# Fitting a minibinder to an NlpC/P60 protein

This site on an NlpC/P60 domain-containing protein from Actinomycetota poses a mixed chemical problem. Tyrosine rings and aliphatic side chains lie beside glycine-rich loops and charges of both signs, so a binder has to cover nonpolar surface without leaving polar groups buried and unpaired. The structures here are computed, not measured, so read every binding outcome as a prediction.

Target sequence: MQQPEVVPPGQRAAHIALRAVGVPYRWGGESPESGFDCSGLVRWAYGRIGIDLPHSSYALYGEGRRVAESRLESGDVLFFEGLGHVGLYLGRGRMVHAPQSGRSVEVVHLGIGSLGYGGQLIGARRFAPT

The starting minibinder has 71 residues, arranged as two helices joined by a loop.

Starting sequence: MTRLERYEALYDDLDRQFREVLRRMKANGVDLARFPRGVPPEDAPNAEAARRLMRELQAVARKIVELRRAA

This is the structural model for those sequences.
């Protein structure tokens, strides 16, 4: 069982993103004060550990290291809906994300037997140093 | 090669092509961060290629999930 003190950088980013649960969704938002959209949450969380990521799902997909579904770790960025949506993997089939206007940053369980949360998982990317 | 392995290889090839197109757009001065999702229109041939490759990637990813569930 992994202890709460984050040694792996990806786990630290995931824990930071969890602190944003309840922050409203805002298109174009990338801070707790402004609210978050999906890639803005990812950018903010990684920014807090010194990793500067683009505020764009397409750019995130293109810049990250590929991760096979069988090798997902906390902090990996999950991509859905033709890159229309992203979230941060928490481990154990869960992710934290900023879902859509009218909702807030939340934790969801990914689908049984696959990592699709109701949308089709496109792939995963890792940004934290290994 | 099994059908699953063939689709996984296709995914890898499409992913490589997609990453190349995005690199080309950035090299051509396109600021991808202008759109939190999707691609800006400025480099129209590459923007269209990126959208097409993503549609193909999504279809292949769907097929991979179907084949894994059938196995």
């Amino acid at each position: 069982m992994q202890q709460p003190e984050v040694v792996p950088p990806g786990q630290r980013a995931a824990h930071i993103a969890l602190r944003a649960v309840g922050v409203p969704y805002r298109w174009g938002g990338e801070s707790p004060e402004s609210g978050f959209d999906c890639s803005g949450l990812v950018r903010w969380a990684y920014g807090r550990i010194g990793i500067d990521l683009p505020h764009s799902s397409y750019a995130l997909y293109g810049e990250g290291r590929r991760v096979a579904e069988s090798r997902l770790e906390s902090g990996d960025v999950l991509f859905f809906e033709g890159l229309g949506h992203v979230g941060l993997y928490l481990g154990r089939g869960r992710m934290v994300h900023a879902p859509q206007s009218g909702r807030s940053v939340e934790v969801v369980h990914l689908g049984i037997g696959s990592l699709g949360y109701g949308g089709q998982l496109i792939g995963a990317r890792r940004f934290a140093p290994t | 090669m099994t059908r699953l392995e063939r689709y996984e290889a296709l995914y890898d090839d499409l992913d490589r092509q997609f990453r190349e197109v995005l690199r080309r757009m950035k090299a051509n001065g396109v600021d991808l961060a202008r759109f939190p999702r999707g691609v800006p229109p400025e480099d129209a041939p590459n923007a269209e290629a990126a959208r097409r490759l993503m549609r193909e990637l999504q279809a292949v990813a769907r097929k991979i999930v179907e084949l894994r569930r059938a196995a």

Each mutant is made from the running best, initially the starting design, and compared with it. All changes are in the binder.

## 1. Asp12→Thr + Ala33→Gly

With Asp12→Thr + Ala33→Gly, predicted binding comes out far weaker than for the running best. Asp12, in the binder's first helix, forms a salt bridge with target Arg66, while Ala33 in its loop only grazes target His55 and Ser56. Threonine removes the charge and glycine may loosen the loop, but the mutant has no reliable bound model, and the effects cannot be separated.

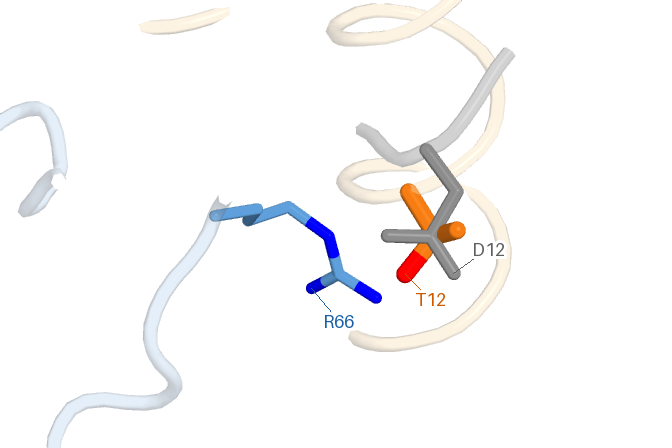
Asp12→Thr beside target Arg66, with the old side chain gray, the new one orange and the target blue. Only one of the repeated predictions is pictured each time, with dashes for its possible hydrogen bonds; the text follows the consensus of the predictions, so the two can differ.

## 2. Met54→Gln

Benchmarked against the running best, the Met54→Gln mutant ranks lower for predicted binding. Met54, in the binder's second helix, nestles against target Tyr61, Gly82, Leu83 and Ile122. An amide may be costlier to bury there than a thioether, although the glutamine's placement is uncertain.

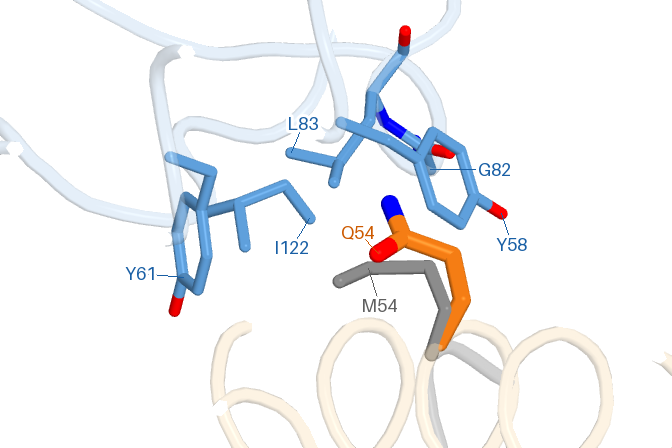
Met54→Gln laid onto the earlier pose, with target Tyr58, Tyr61, Gly82, Leu83 and Ile122.

## 3. Leu32→Ile + Leu57→Glu

Leu32→Ile + Leu57→Glu versus the running best gives a large predicted binding advantage to the running best. The binder's Leu32, in the loop, rests on target Ala59 and hydrogen-bonds through its backbone to target Ser56. Its Leu57, in the second helix, brushes target Tyr61. No dependable pose emerges; branching near the loop backbone or a charge beside the aromatic ring could each be responsible.

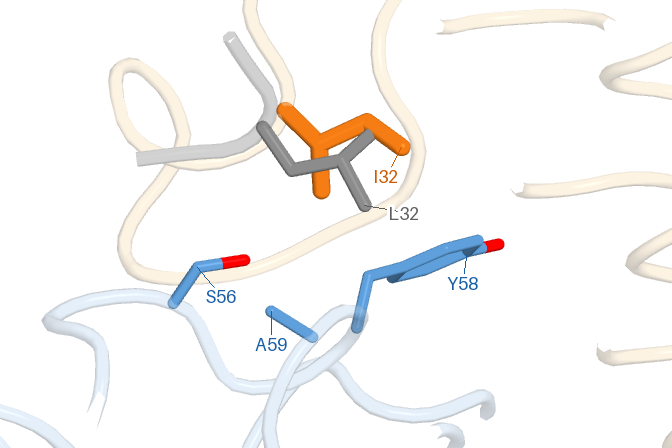
Leu32→Ile with target Ser56, Tyr58 and Ala59.

## 4. Asp15→Glu + Leu32→Asn + Leu57→Ile

From what the model says, Asp15→Glu + Leu32→Asn + Leu57→Ile likely diminishes binding greatly. Asp15, in the binder's first helix, hydrogen-bonds to target Tyr61 and pairs with target Arg125. Glutamate keeps the charge but may overshoot those partners. Asparagine also makes the side chain facing target Ala59 polar, and isoleucine reshapes the one near target Tyr61. The new contacts are unresolved, and no single change can be blamed.

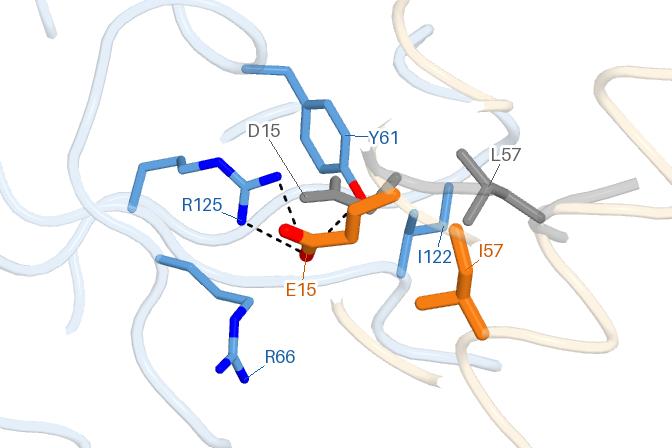
Asp15→Glu and Leu57→Ile with target Tyr61, Arg66, Ile122 and Arg125.

## 5. Gln58→Leu

With Gln58→Leu, computed binding comes out weaker than for the running best. Gln58, in the binder's second helix, hydrogen-bonds to the backbone of target Gly82 and leans on target Ile122. Leucine's side chain cannot make that bond, which plausibly explains the loss, though the model cannot place the mutant reliably.

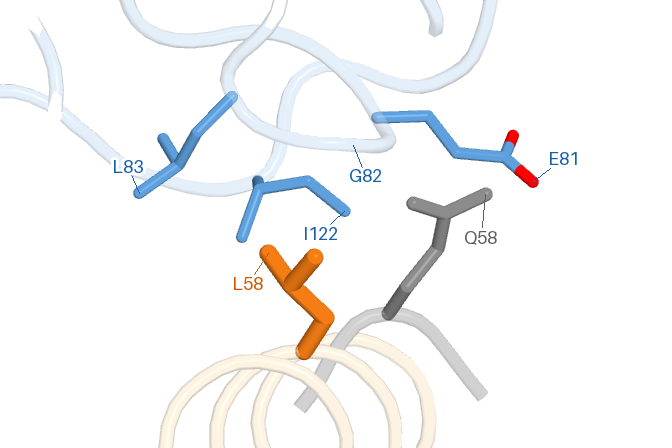
Gln58→Leu with target Glu81, Gly82, Leu83 and Ile122.

## 6. Phe35→Tyr + Gln58→Glu + Ala61→Gly

Set against the running best, Phe35→Tyr + Gln58→Glu + Ala61→Gly ranks far lower for predicted binding. The binder's Phe35, in the loop, skims target His55 and Ser56, and its Ala61 lightly meets target Gln120 through Ile122. Glutamate lacks glutamine's hydrogen-bond donor for target Gly82, glycine tends to destabilize helices, and tyrosine adds a hydroxyl to accommodate. Without a trustworthy pose, all remain possible causes.

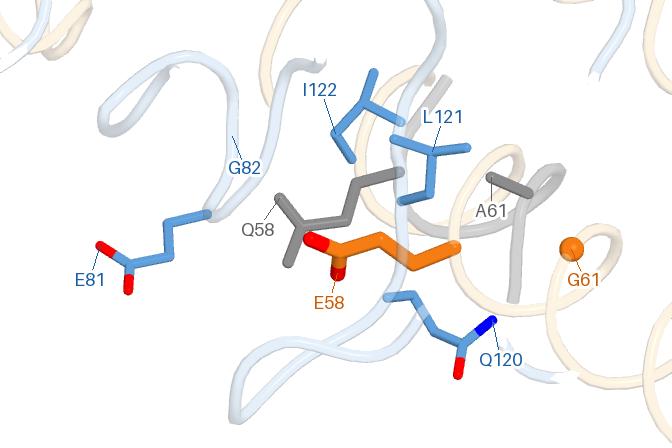
Gln58→Glu and Ala61→Gly with target Glu81, Gly82, Gln120, Leu121 and Ile122.

## 7. Phe18→Leu + Phe35→Leu

Between Phe18→Leu + Phe35→Leu and the running best, the modelled binding advantage goes to the running best. Phe18, in the binder's first helix, lies against target Tyr58, Tyr61 and Leu83, and leucine would probably cover them less fully. That remains an inference, since the loop loses its ring too and the mutant's pose is uncertain.

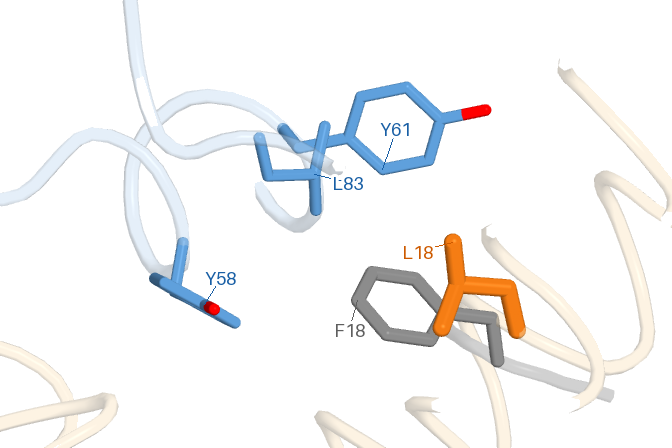
Phe18→Leu with target Tyr58, Tyr61 and Leu83.

## 8. Tyr11→Arg + Arg23→Glu

According to the model, Tyr11→Arg + Arg23→Glu likely enhances binding greatly. In the binder's first helix, Tyr11 hydrogen-bonds to target Tyr61 and the backbone of target Ile122. Arginine instead forms a salt bridge with target Glu69 and bonds to the backbone of target Leu121. Binder position 23 goes from no lasting contact to a faint one with target Gly62.

The new charge pair looks the likelier contributor, though neither change is tested alone. The gain comes despite lost salt bridges from binder Asp12 and Lys26 to target Arg66 and Glu63, respectively. This mutant becomes the running best.

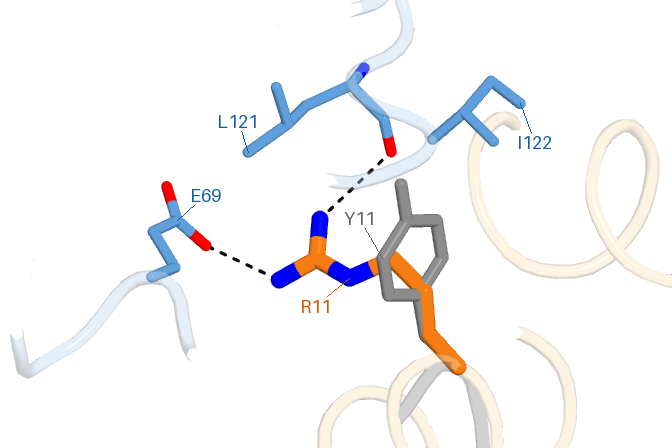
Tyr11→Arg with target Glu69, Leu121 and Ile122, the old binder laid onto the new pose.

## 9. Arg16→Met + Met54→Phe

With Arg16→Met + Met54→Phe, predicted binding is far weaker than for the running best. Arg16, in the binder's first helix, lies against target Arg66 despite their like charges, and binder Met54 now contacts target Gly82 and Leu83. Removing repulsion might help, but a rigid ring may not fit where flexible methionine does. The model offers no firm pose to check this.

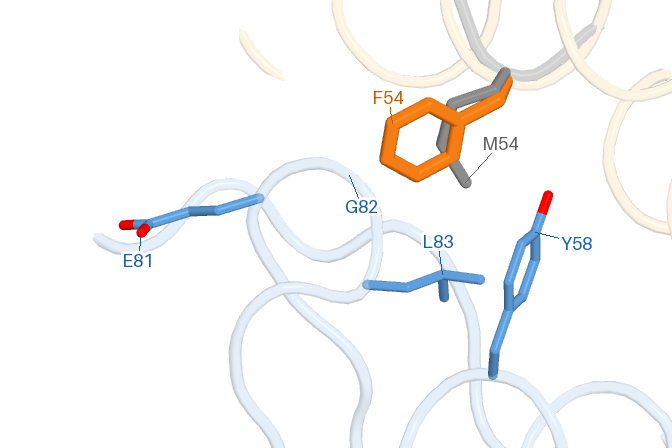
Met54→Phe laid onto the earlier pose, with target Tyr58, Glu81, Gly82 and Leu83.

## 10. Met54→Gln

Benchmarked against the current running best, Met54→Gln again ranks lower for predicted binding. The glutamine hydrogen-bonds to target Tyr58 and the backbone of target Gly82, but gives up methionine's contact with target Leu83. Binder Lys26 also switches from the backbone of target Gly62 back to target Glu63. Added hydrogen bonds need not be a net gain, since they may not repay the cost of stripping water from the amide.

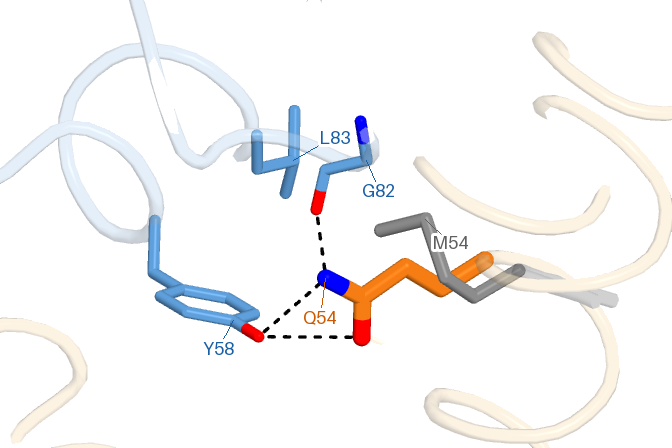
Met54→Gln with target Tyr58, Gly82 and Leu83.

## 11. Arg11→Asp + Leu22→Ile

Arg11→Asp + Leu22→Ile versus the running best leaves the running best far ahead in predicted binding. The aspartate pairs with target Arg66 instead of Glu69, and binder position 22, along the same helix, moves from target Tyr61 to Tyr58. The pose shifts, and binder Asp15 loses its hydrogen bond to target Tyr61. Salt bridges gained at binder Asp12 and Lys26 apparently cannot compensate for the rearrangement.

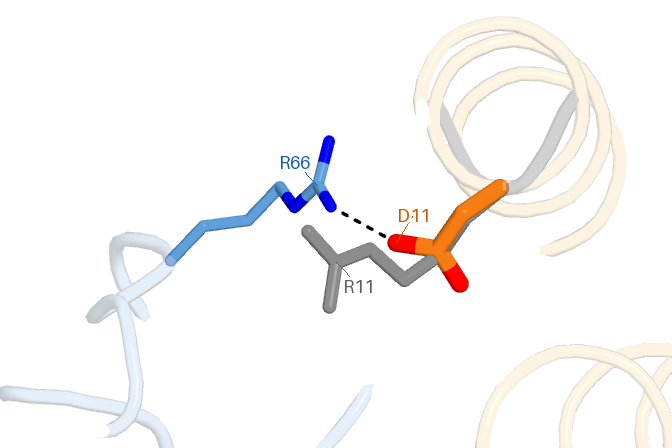
Arg11→Asp with target Arg66, the old binder laid onto the new pose.

## 12. Arg19→Gly + Arg37→Gln + Met54→Gln

From what the model says, Arg19→Gly + Arg37→Gln + Met54→Gln likely enhances binding. Arg19, in the binder's first helix, bonds to the backbone of target Gly62 and Gly64 but sits near the like charge of target Arg125. Glycine removes both the bonds and the repulsion. Binder Asp15 gains a backbone hydrogen bond to target Tyr61, and binder Leu22 reaches target Gly62, suggesting a closer fit.

Binder position 37 has no persistent contact before or after, and Gln54 again bonds to target Tyr58 and Gly82. Because Met54→Gln alone is unfavorable, the gain probably depends on one or both arginine replacements. All three changes enter the running best.

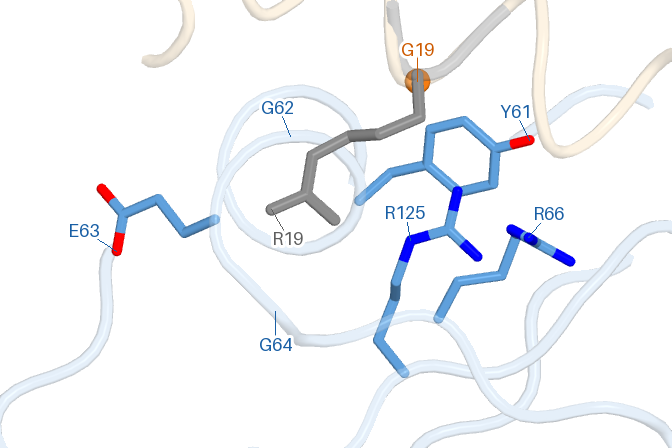
Arg19→Gly with target Tyr61, Gly62, Glu63, Gly64, Arg66 and Arg125.

## 13. Phe35→Trp + Leu57→Phe

With Phe35→Trp + Leu57→Phe, modelled binding comes out much weaker than for the running best. By now binder Phe35 rests against target Tyr58, and binder Leu57 against target Ile122. Both replacements are bulkier and may crowd those contacts, though no reliable pose shows a clash.

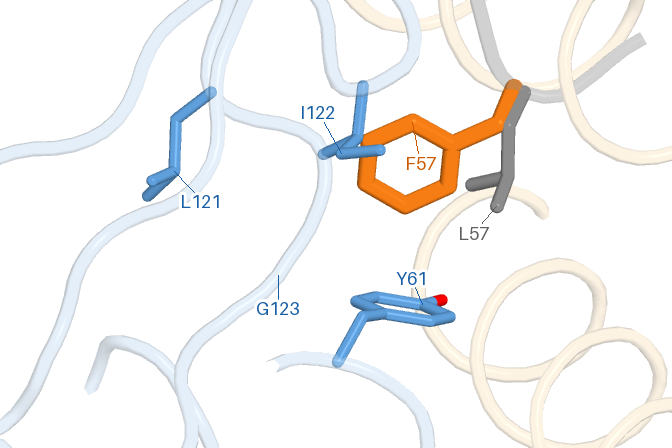
Leu57→Phe laid onto the earlier pose, with target Tyr61, Leu121, Ile122 and Gly123.

## 14. Asp15→Gln

Compared with the running best, the Asp15→Gln mutant ranks far lower for predicted binding. Binder Asp15 hydrogen-bonds to target Tyr61, lies against target Arg66 and forms a salt bridge with target Arg125. Glutamine is longer and neutral. Its contacts are uncertain, but this isolated change suggests that a short, negative side chain suits the spot.

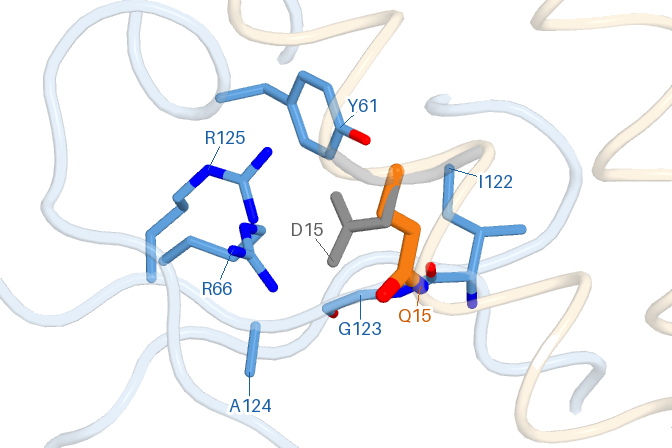
Asp15→Gln laid onto the earlier pose, with target residues including Tyr61, Arg66 and Arg125.

## 15. Arg16→Tyr + Gly19→Trp + Arg68→Gln

For Arg16→Tyr + Gly19→Trp + Arg68→Gln against the running best, the computed binding advantage lies heavily with the running best. The tyrosine keeps contact with target Arg66, and the tryptophan covers target Gly62 and Arg66. In the binder's second helix, Gln68 touches target Ile112 but lacks arginine's salt bridge to target Glu69, while binder Arg11 leaves target Ile122. These losses, or the added bulk, may outweigh the new bonds from binder Asp12 and Asp15 to target Arg66.

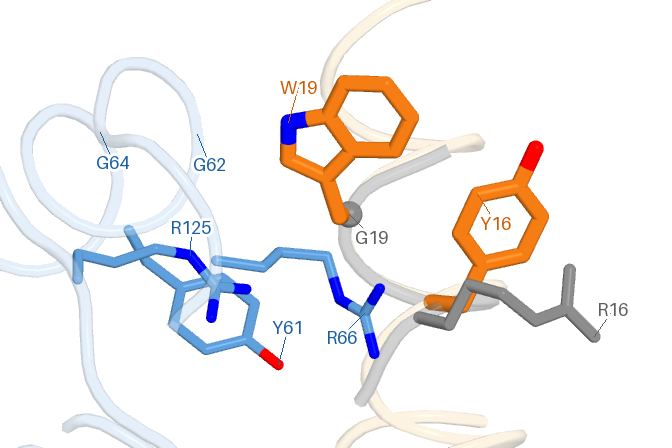
Gly19→Trp and Arg16→Tyr with target Tyr61, Gly62, Gly64, Arg66 and Arg125.

## 16. Arg11→Tyr + Pro40→Ile

The model indicates that Arg11→Tyr + Pro40→Ile likely diminishes binding sharply. Binder Arg11 pairs with target Glu69 and lies along target Ile122, and tyrosine cannot keep the salt bridge. Binder Pro40 has no stable target contact but may shape the loop. Although the mutant's pose is unresolved, the result fits a preference for arginine at position 11.

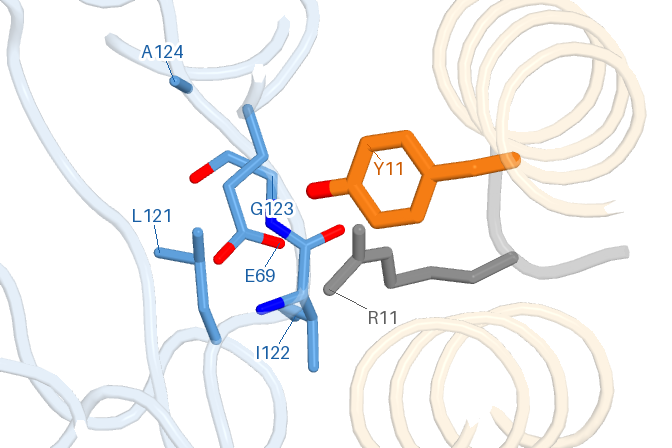
Arg11→Tyr with target Glu69 and Leu121 through Ala124.

## 17. Asp43→Met

With Asp43→Met, predicted binding comes out stronger than for the running best. This position, early in the binder's second helix, makes no sustained target contact with either side chain, so the contacts do not explain the gain. The change is kept.

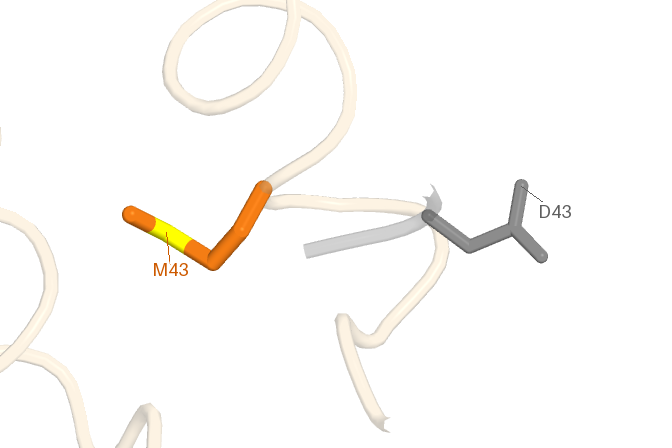
Asp43→Met, the old binder laid onto the new pose, with no target residue near enough to draw.

## What this target wants from a binder

The best design overall is mutant 17, which carries Tyr11→Arg + Arg19→Gly + Arg23→Glu + Arg37→Gln + Asp43→Met + Met54→Gln. It ranks far above the start for predicted binding, and its interface is modelled with confidence.

Final sequence: MTRLERYEALRDDLDRQFGEVLERMKANGVDLARFPQGVPPEMAPNAEAARRLQRELQAVARKIVELRRAA

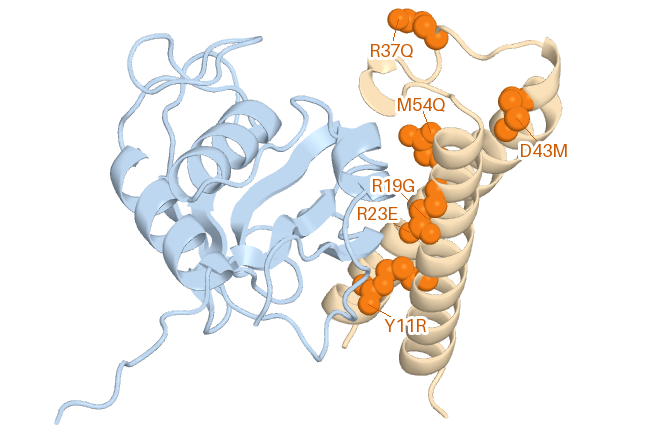
The final complex, with the target pale blue, the binder pale orange and side chains that differ from the start as orange spheres.

On the binder's first helix, the predictions favor arginine at 11 facing target Glu69 and aspartate at 15 facing target Tyr61 and Arg125. Of these, only the aspartate is tested in isolation. Combined changes also point to phenylalanine at 18 and leucine at 22 over target Tyr61, with a very small residue at 19.

In the loop, the favored design keeps nonpolar Leu32 and Phe35 against target Ala59 and Tyr58. On the second helix, it places Leu57 on target Ile122, Gln58 beside target Gly82 and Arg68 opposite target Glu69. Binder position 54 seems to suit a flexible, unbranched side chain: glutamine is carried forward, but methionine wins both direct comparisons.

The predictions argue against lengthening or neutralizing binder Asp15 and against leucine at 58. Less directly, they discourage removing the positive charges facing target Glu69 or putting larger aromatics at binder positions 19, 35, 54 and 57. New salt bridges and hydrogen bonds appear in losing mutants too, so weigh each against the contacts it displaces.